# Tuning an antibody against a protein tyrosine phosphatase

The target is a protein tyrosine phosphatase from Paeniglutamicibacter, possibly one domain of it. The site is mostly helical and mixes charged side chains with hydrophobic patches. The binder is an antibody Fv.

Target sequence: MIRILTVCTGNICRSPYAELFLQSELNRLSPRSFDIQSAGTHALAGHQMDDRASNKLRDIGISADGFSARQLTSDMASEVDLVLALTDAHRSQIVQLSPKLLKRTYTIREFAAVLVELMANSSVSFPSGNRPAAVLERWVTLLKIAPLNRHSARMKLSGSMDVVDPYRQNDAVYERMVDELLPSLRTIVEFELAHATQV

Starting antibody: VH: QVQLKESGPGLVAPSQSLSITCTVSGFSLTNSQLHWVRQPPGKGLEWLGVIFSLGLPLYNSALMSRLSINRDNSKSQVFLKLNSLQTDDTAIYYCARANRYSFYAMEYWGQGTLVTVSA VL: DIQMTQSPASLSASVGETVTITCRASENIIHDLAWYQHKQGKSPQLLVYNANKLAEGVPSRFSGSGSGTQFSLKINSLQPEDFGSYYCQHGYIAHSTFGGGTKLEIK

Modelled complex:
Amino acid sequence: MIRILTVCTGNICRSPYAELFLQSELNRLSPRSFDIQSAGTHALAGHQMDDRASNKLRDIGISADGFSARQLTSDMASEVDLVLALTDAHRSQIVQLSPKLLKRTYTIREFAAVLVELMANSSVSFPSGNRPAAVLERWVTLLKIAPLNRHSARMKLSGSMDVVDPYRQNDAVYERMVDELLPSLRTIVEFELAHATQV
Amino acid sequence: QVQLKESGPGLVAPSQSLSITCTVSGFSLTNSQLHWVRQPPGKGLEWLGVIFSLGLPLYNSALMSRLSINRDNSKSQVFLKLNSLQTDDTAIYYCARANRYSFYAMEYWGQGTLVTVSA
Amino acid sequence: DIQMTQSPASLSASVGETVTITCRASENIIHDLAWYQHKQGKSPQLLVYNANKLAEGVPSRFSGSGSGTQFSLKINSLQPEDFGSYYCQHGYIAHSTFGGGTKLEIK
Repeated sequence: MIRILTVCTGNICRSPYAELFLQSELNRLSPRSFDIQSAGTHALAGHQMDDRASNKLRDIGISADGFSARQLTSDMASEVDLVLALTDAHRSQIVQLSPKLLKRTYTIREFAAVLVELMANSSVSFPSGNRPAAVLERWVTLLKIAPLNRHSARMKLSGSMDVVDPYRQNDAVYERMVDELLPSLRTIVEFELAHATQV
Repeated sequence: QVQLKESGPGLVAPSQSLSITCTVSGFSLTNSQLHWVRQPPGKGLEWLGVIFSLGLPLYNSALMSRLSINRDNSKSQVFLKLNSLQTDDTAIYYCARANRYSFYAMEYWGQGTLVTVSA
Repeated sequence: DIQMTQSPASLSASVGETVTITCRASENIIHDLAWYQHKQGKSPQLLVYNANKLAEGVPSRFSGSGSGTQFSLKINSLQPEDFGSYYCQHGYIAHSTFGGGTKLEIK
């Protein structure tokens, strides 16, 4: 089981969007292989997902029912294979919480760029298919080599690696959140799609 | 603004290879899925394949032995190559970009380029 | 591979009428279906994605419905610019397939 934690501040807009999207799409491609969860650095613990952010998920057919915000702890971050932060400030806070997390903590936009670099420049072969053992080996291999591509990927990112916080903002900011977040989430899903379907 | 334009040879002889270039602007190939579709004269649309944002291609199973899709991110170009041409490969060839909500729903299309395969 | 059966193959209708075009998948495709309009001499235009989501800039008189294996495109109050060909399209994982098309002609 590959375990991923998405992290923003309140855990009601950005990180729940990322959690629920990745869980839905990755589970559809490779059943029983991914456990995607989220937490906040200063969470509105126990709150449901922000209604306007959850509406953006419903627009693409994903339910936020049953979601409950959680406060980030060092144990949560230490128990997962990958931590995906919504901003560089969040990534830095997570590493300060537990410096052992440095190599497995990225912003979502940074991690998508790492995938692009890795696939363009790596000779590493990933196992194909969607059997749990193949998925596990593929992602373990990916996560071992991903840190080697971090610097190059950051140099090629245009603009900010942050996703805007839409909380209490107008609808245009919620659309901007989706515009900044969804392409990177789709790149992550695409890595699995392309390898899961090659038999 | 998103734009795609196909550039192809126009006329090609049977048994030779077809090469078409799709030049894009207004978006990055590294966060998009770029599809190829053709329409033979008097027939419907036929999906040929896709190149994903990570550079991995997938192909129509009926054509995969003859078809390759590659790209050059620095030039904003995607390339279609079809080998061992036959006259029934005559078609208008399109490149298209998927929208952000589906890997396969093609929201933006090039103008298309006609390729005629004839002796 | 999943086969897409589109009906009718051709349809005649008058401006102001409401028409429905159907598409059947050979297997359950959940909601992975798109609809396109294709006019002679132009590129295809996406109308609907994910079975029932209207693409940007598409008039609200167009609507998609269905899930699983049965899907429909409905065009309310036909306008002169709506005549042309329509295609359904499935796409998921390593495969995409178009339906055979429906030619919508003015009566």

Heavy-chain residues carry the prefix H: and light-chain residues L:, numbered sequentially along each chain. Residues without a prefix belong to the target. All structures and binding effects here are model predictions, not experimental findings.

## H:F52D and H:S53G

Is this pair predicted to enhance affinity, reduce it or leave it alone? To reduce it sharply.

In the starting design's CDR-H2, H:F52 rests against E190 and L193, while H:S53 hydrogen-bonds to E190 through both backbone and side chain. The variant cannot be placed reliably. Aspartate probably suits neither the acidic E190 nor the hydrophobic L193, and glycine removes a hydroxyl.

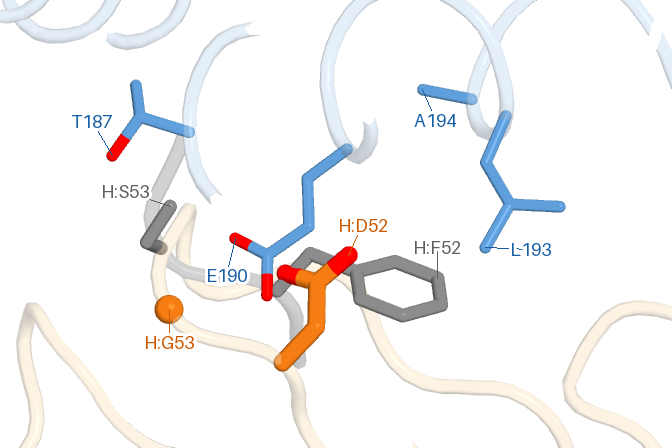
H:F52D and H:S53G near E190 and L193, with old side chains gray, new ones orange and target residues blue. These views use one predicted model apiece and draw its polar contacts as dashes; the discussion ignores those that don't recur across predictions.

## H:R100H and L:Y92V

What is the expected effect on binding? It is expected to diminish.

H:R100, in CDR-H3, forms a salt bridge with D179, touches L182 and bonds to R186 through its backbone. The shorter, mostly neutral histidine trades these for contact with P183. In CDR-L3, valine gives up the tyrosine's hydrogen bond and packing with R28. Either loss could matter.

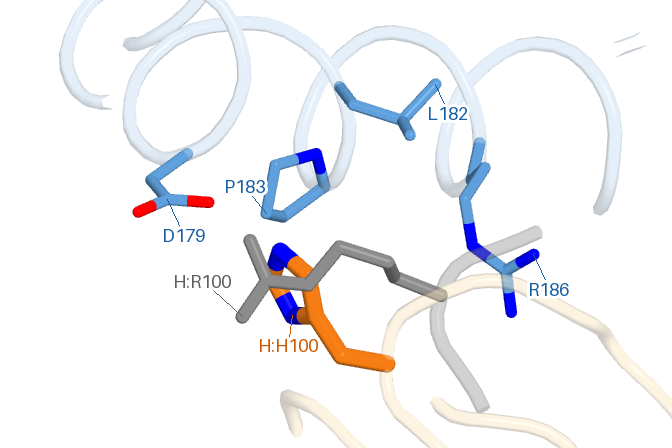
H:R100H with D179, L182, P183 and R186.

## H:Y101F and L:G91T

Say we engineer these in: gain, loss or no real change? A predicted gain, so both carry forward.

H:Y101 lies against I60 and L182; phenylalanine keeps L182 and may suit this hydrophobic spot better. L:91 has no lasting target contact before or after. Elsewhere H:F52 reaches A194, while L:Y92 loses its R28 hydrogen bond and L:I93 leaves T197. The contacts do not clearly explain the gain.

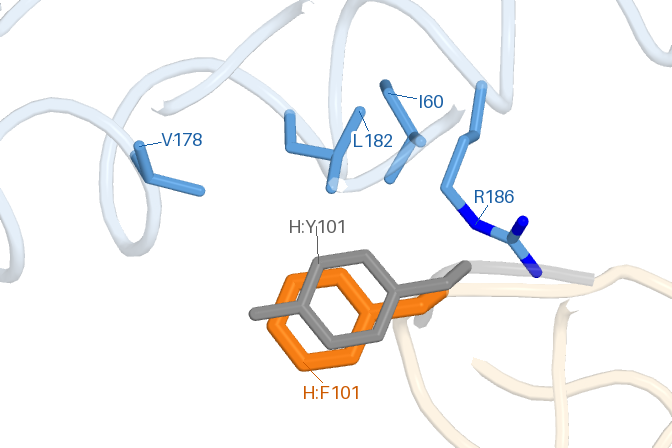
H:Y101F with I60, V178, L182 and R186.

## H:F52K and H:N99E

How should we categorise this variant? As strongly affinity-reducing, by prediction.

Lysine replaces the ring covering E190, L193 and A194, and glutamate replaces an asparagine at the edge of R186. Both look like possible salt-bridge partners, yet no dependable binding arrangement emerges. Burying charge beside L193 and A194 may be too costly.

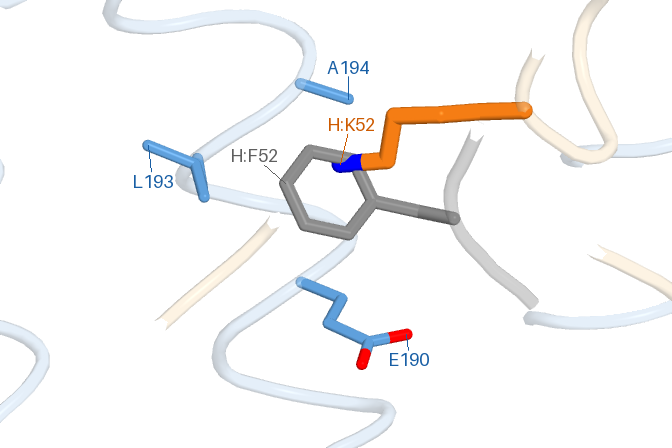
H:F52K with E190, L193 and A194.

## L:K53E and L:Y92Q

In short, what should happen to binding? It is expected to fall steeply.

L:K53, in CDR-L2, lies against D59 and here forms a salt bridge with it. Glutamate only grazes R58 and D59, plausibly repelled by the latter. Glutamine at L:92 also surrenders most of the ring's contact with R28.

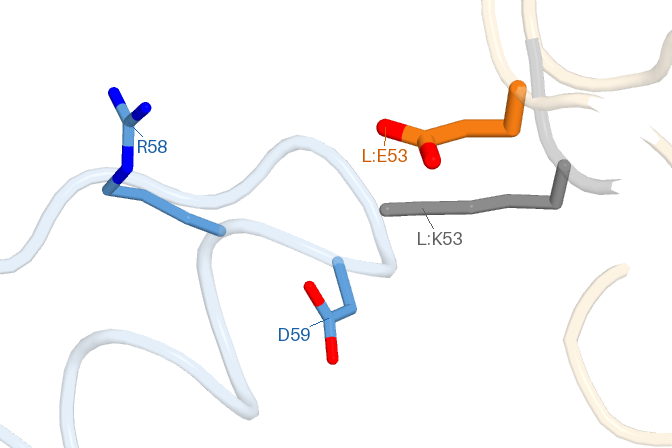
L:K53E with R58 and D59.

## H:L56Y and H:R100Y

With these two tyrosines, do we gain, lose or stay level? The model predicts a large loss.

H:Y56 keeps the leucine's contacts with M119 and A194 and adds a hydrogen bond to H195. H:Y100 touches L182 and keeps the backbone bond to R186, but cannot reproduce arginine's salt bridges to E175 and D179. Losing that charge pairing is the likelier cause.

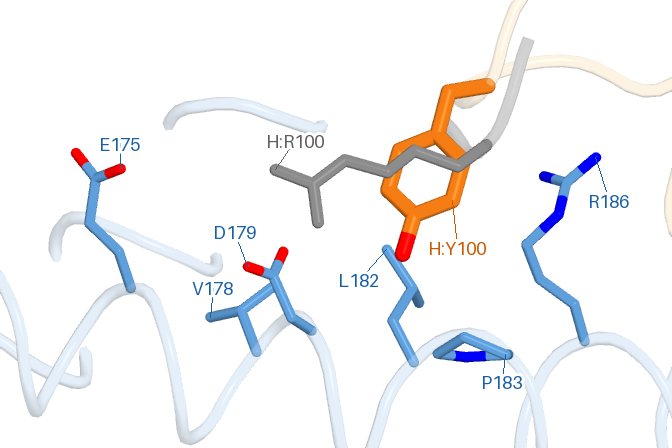
H:R100Y with E175, D179, L182 and R186.

## L:I30E and L:D32Y

Is this CDR-L1 pair enhancing, reducing or neutral? It is predicted to enhance affinity, and both substitutions join the best design so far.

L:30 only brushes R28 with either residue. L:D32 forms a salt bridge with R28, whereas tyrosine lies against that arginine and hydrogen-bonds to both it and E25. Meanwhile H:L58 reaches A194, L:H31 meets G61, and L:Y92 gains a backbone bond to R28. Packing plus hydrogen bonding may outweigh an exposed salt bridge, though L:E30 could contribute too.

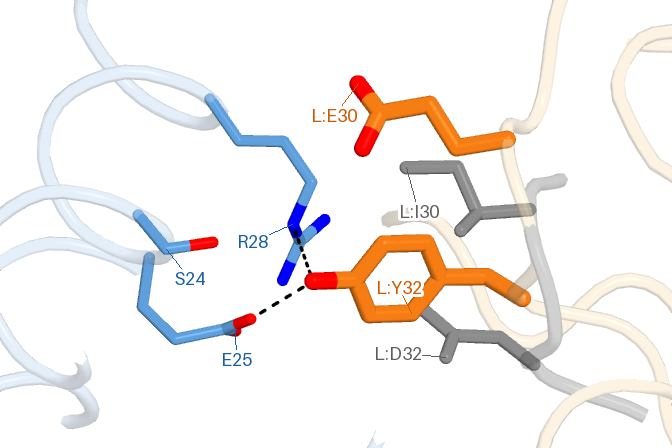
L:D32Y and L:I30E with S24, E25 and R28.

## H:F52L and L:K53I

What effect on binding should we expect? Essentially none, so the variant is not kept.

Leucine covers E190, L193 and A194 as phenylalanine does, suggesting that hydrophobic bulk matters more than aromaticity. L:I53 keeps contact with D59 and adds I60, so a positive charge seems dispensable there.

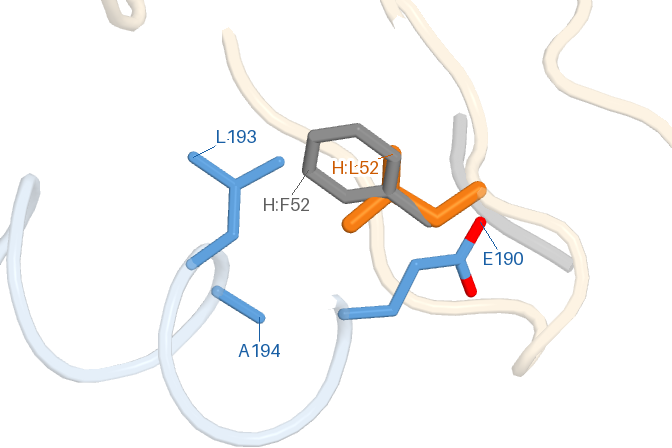
H:F52L with E190, L193 and A194.

## H:F52P and H:Y104W

Suppose we make this pair: gain, loss or no change? A predicted loss.

Proline keeps E190 but lets go of L193 and A194, and its constrained backbone may reshape the loop. H:104 stays on the fringe of L193 with either ring. H:S102 and H:F103 lose interactions with R186, which new contacts from H:L58 to L193 and L:A94 to T197 apparently cannot offset.

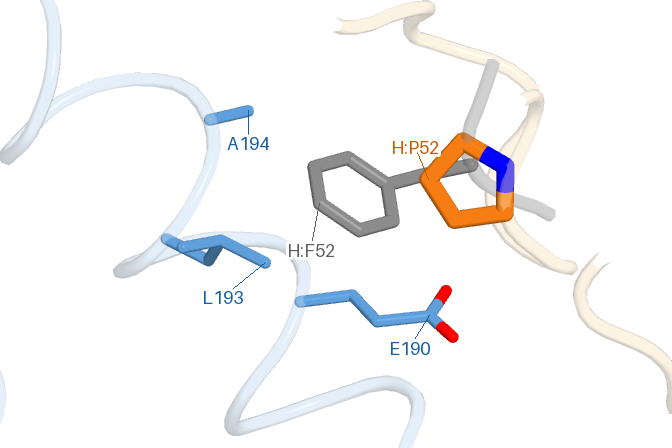
H:F52P with E190, L193 and A194.

## H:N31S and H:F52L

Which category fits these substitutions? Affinity-neutral in the model; neither is retained.

H:N31, in CDR-H1, only skims P183, so serine has little to lose. H:L52 again preserves the ring's contacts. A new backbone bond from H:Y59 to Q198 brings no evident advantage.

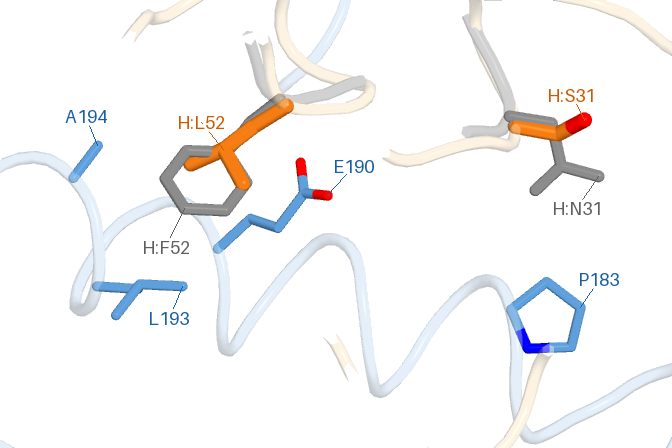
H:F52L and H:N31S with P183, E190, L193 and A194.

## H:S53A and L:A94P

Briefly, how is binding expected to respond? Hardly at all, and the best design so far stands.

H:A53 loses the side-chain hydrogen bond to E190 but keeps the backbone one. L:P94 settles against L193 and T197, where alanine scarcely reaches T197. The hydroxyl may be dispensable, or the extra packing may compensate.

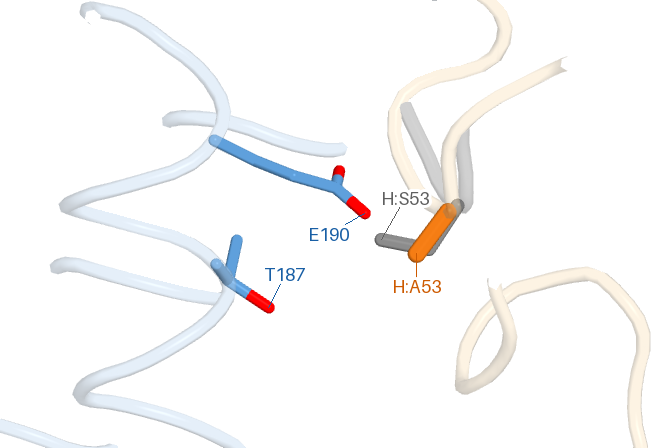
H:S53A with T187 and E190.

## H:F103Y and L:N50K

If we introduce these, is it a gain, a loss or a draw? A computed loss.

H:F103 nestles among R186, V189, E190 and L193. Tyrosine keeps these contacts and bonds to the R186 backbone. L:K50 bonds to the backbone of I60, which asparagine hardly reaches. However, H:N99 loses a backbone bond to R186. New hydrogen bonds may not repay the cost of taking polar groups out of water.

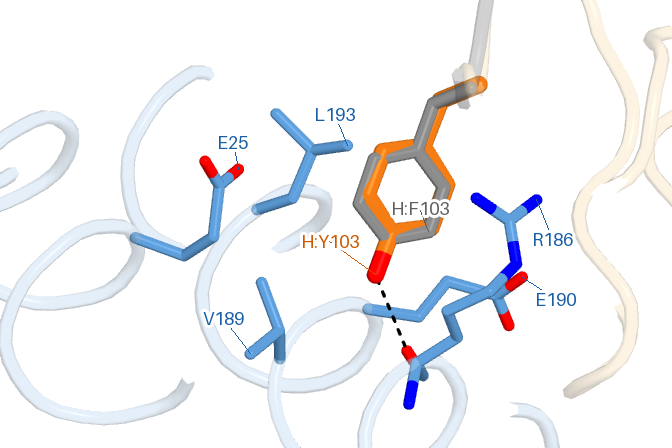
H:F103Y with R186, V189, E190 and L193.

## H:L58R and H:F103W

Does this variant raise, lower or preserve affinity? It is predicted to lower it.

H:R58 keeps the leucine's contacts with A194 and Q198 and bonds to the A194 backbone. H:W103 retains the phenylalanine's neighbours and bonds to E25. H:N99 again loses its R186 bond. The larger, more polar side chains may fit less comfortably, but the contacts leave this unclear.

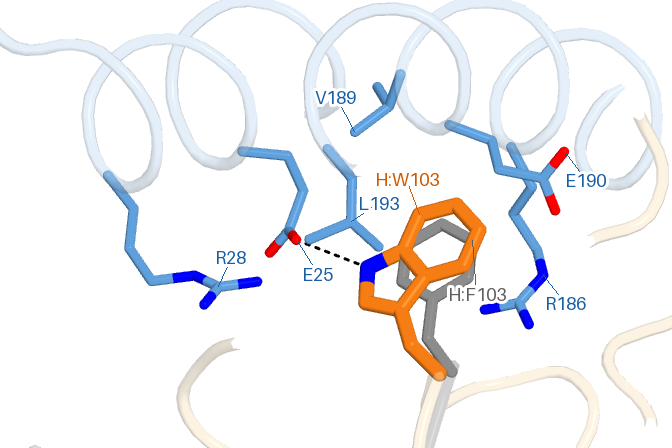
H:F103W with E25, R186, V189, E190 and L193.

## H:F52L and L:H31N

What is the expected consequence for binding? No appreciable effect, so neither is adopted.

H:L52 once more covers the same patch, while L:N31 loosens the histidine's contact with G61. H:Y59 gains a backbone bond to Q198 and H:N99 loses its bond to R186. That loss alone therefore seems a weak explanation for the previous two results.

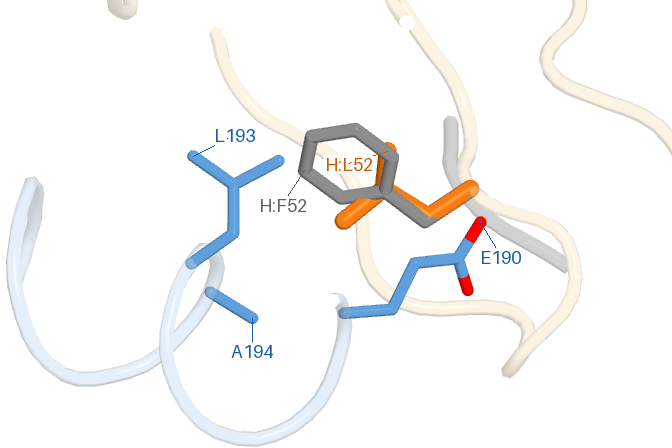
H:F52L with E190, L193 and A194.

## H:L58R and H:F103Y

Say we combine these: gain, loss or little difference? A predicted loss.

H:R58 bonds to the A194 backbone but leaves Q198. H:Y103 keeps the ring's packing and adds its bond to the R186 backbone, and L:A94 reaches T197. The contacts offer no clear cause. Each substitution has now accompanied a decline with different partners, although neither is tested alone.

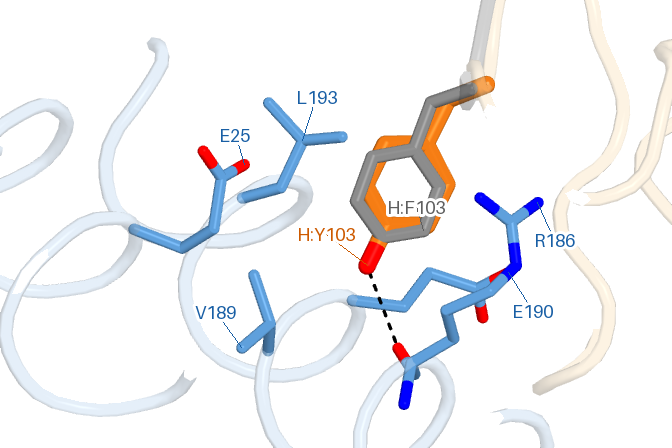
H:F103Y with R186, V189, E190 and L193.

## H:F103D and L:Y92S

How would you classify this pair? As greatly affinity-reducing in the model.

H:D103 forms a salt bridge with R186 but abandons the packing against R186, V189, E190 and L193. L:S92 loses the tyrosine's backbone bond to R28 and most of its contact. Hydrogen bonds from H:Q33 to R186 and H:L54 to E190 also vanish. Charge pairing seems a poor replacement for these aromatic surfaces.

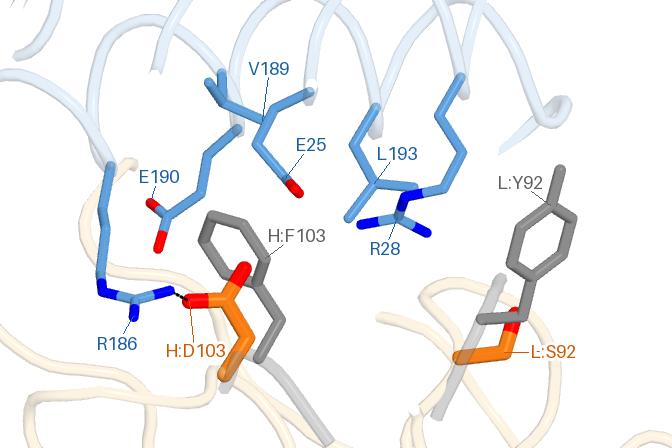
H:F103D and L:Y92S with R28, R186, V189, E190 and L193.

## H:L56N and H:F101S

What should these do to binding? They are expected to weaken it greatly.

H:N56 keeps M119 but loses A194. H:S101 leaves I60 and L182, both touched by phenylalanine in the best design so far, and merely grazes R186. H:L54 also slips from L115, and H:L58 from A194. Small polar residues probably leave these hydrophobic patches poorly covered.

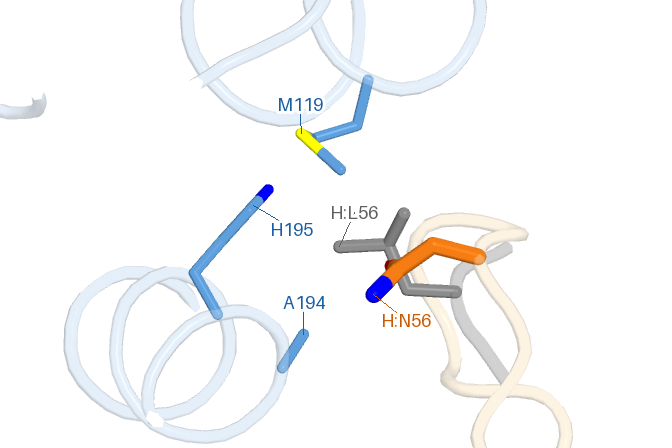
H:L56N with M119, A194 and H195.

## The resulting design

The best design overall carries H:Y101F, L:G91T, L:I30E and L:D32Y. It is predicted to bind far better than the start, with a confidently modelled interface.

Final antibody: VH: QVQLKESGPGLVAPSQSLSITCTVSGFSLTNSQLHWVRQPPGKGLEWLGVIFSLGLPLYNSALMSRLSINRDNSKSQVFLKLNSLQTDDTAIYYCARANRFSFYAMEYWGQGTLVTVSA VL: DIQMTQSPASLSASVGETVTITCRASENIEHYLAWYQHKQGKSPQLLVYNANKLAEGVPSRFSGSGSGTQFSLKINSLQPEDFGSYYCQHTYIAHSTFGGGTKLEIK

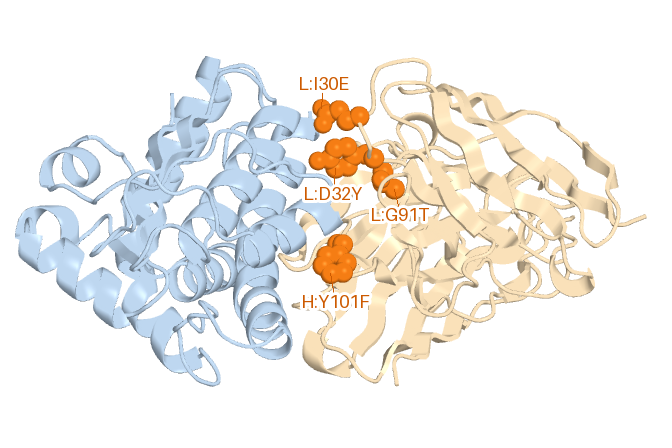
The whole final complex, with the target pale blue, the binder pale orange and side chains that differ from the start as orange spheres.

## What this target wants

The predictions favor a hydrophobic core around the helix bearing R186 and E190: phenylalanine or leucine at H:52, and phenylalanine at H:101 and H:103. Leucines at H:56 and H:58 cover A194, while H:L54, never varied, reaches L115, V116, M119 and F191. Hydrogen bonds from H:Q33 and the CDR-H2 and CDR-H3 backbones hold R186 and E190.

Around that core, they favor arginine at H:100 for E175 and D179, and tyrosines at L:32 and L:92 against R28. L:53 appears to accept lysine or isoleucine.

Since substitutions come in pairs, individual effects remain inferences. Still, the predictions argue against charge or proline at H:52, an acid facing D59, small polar residues on hydrophobic patches, and altering H:58 or H:103 merely to add a hydrogen bond.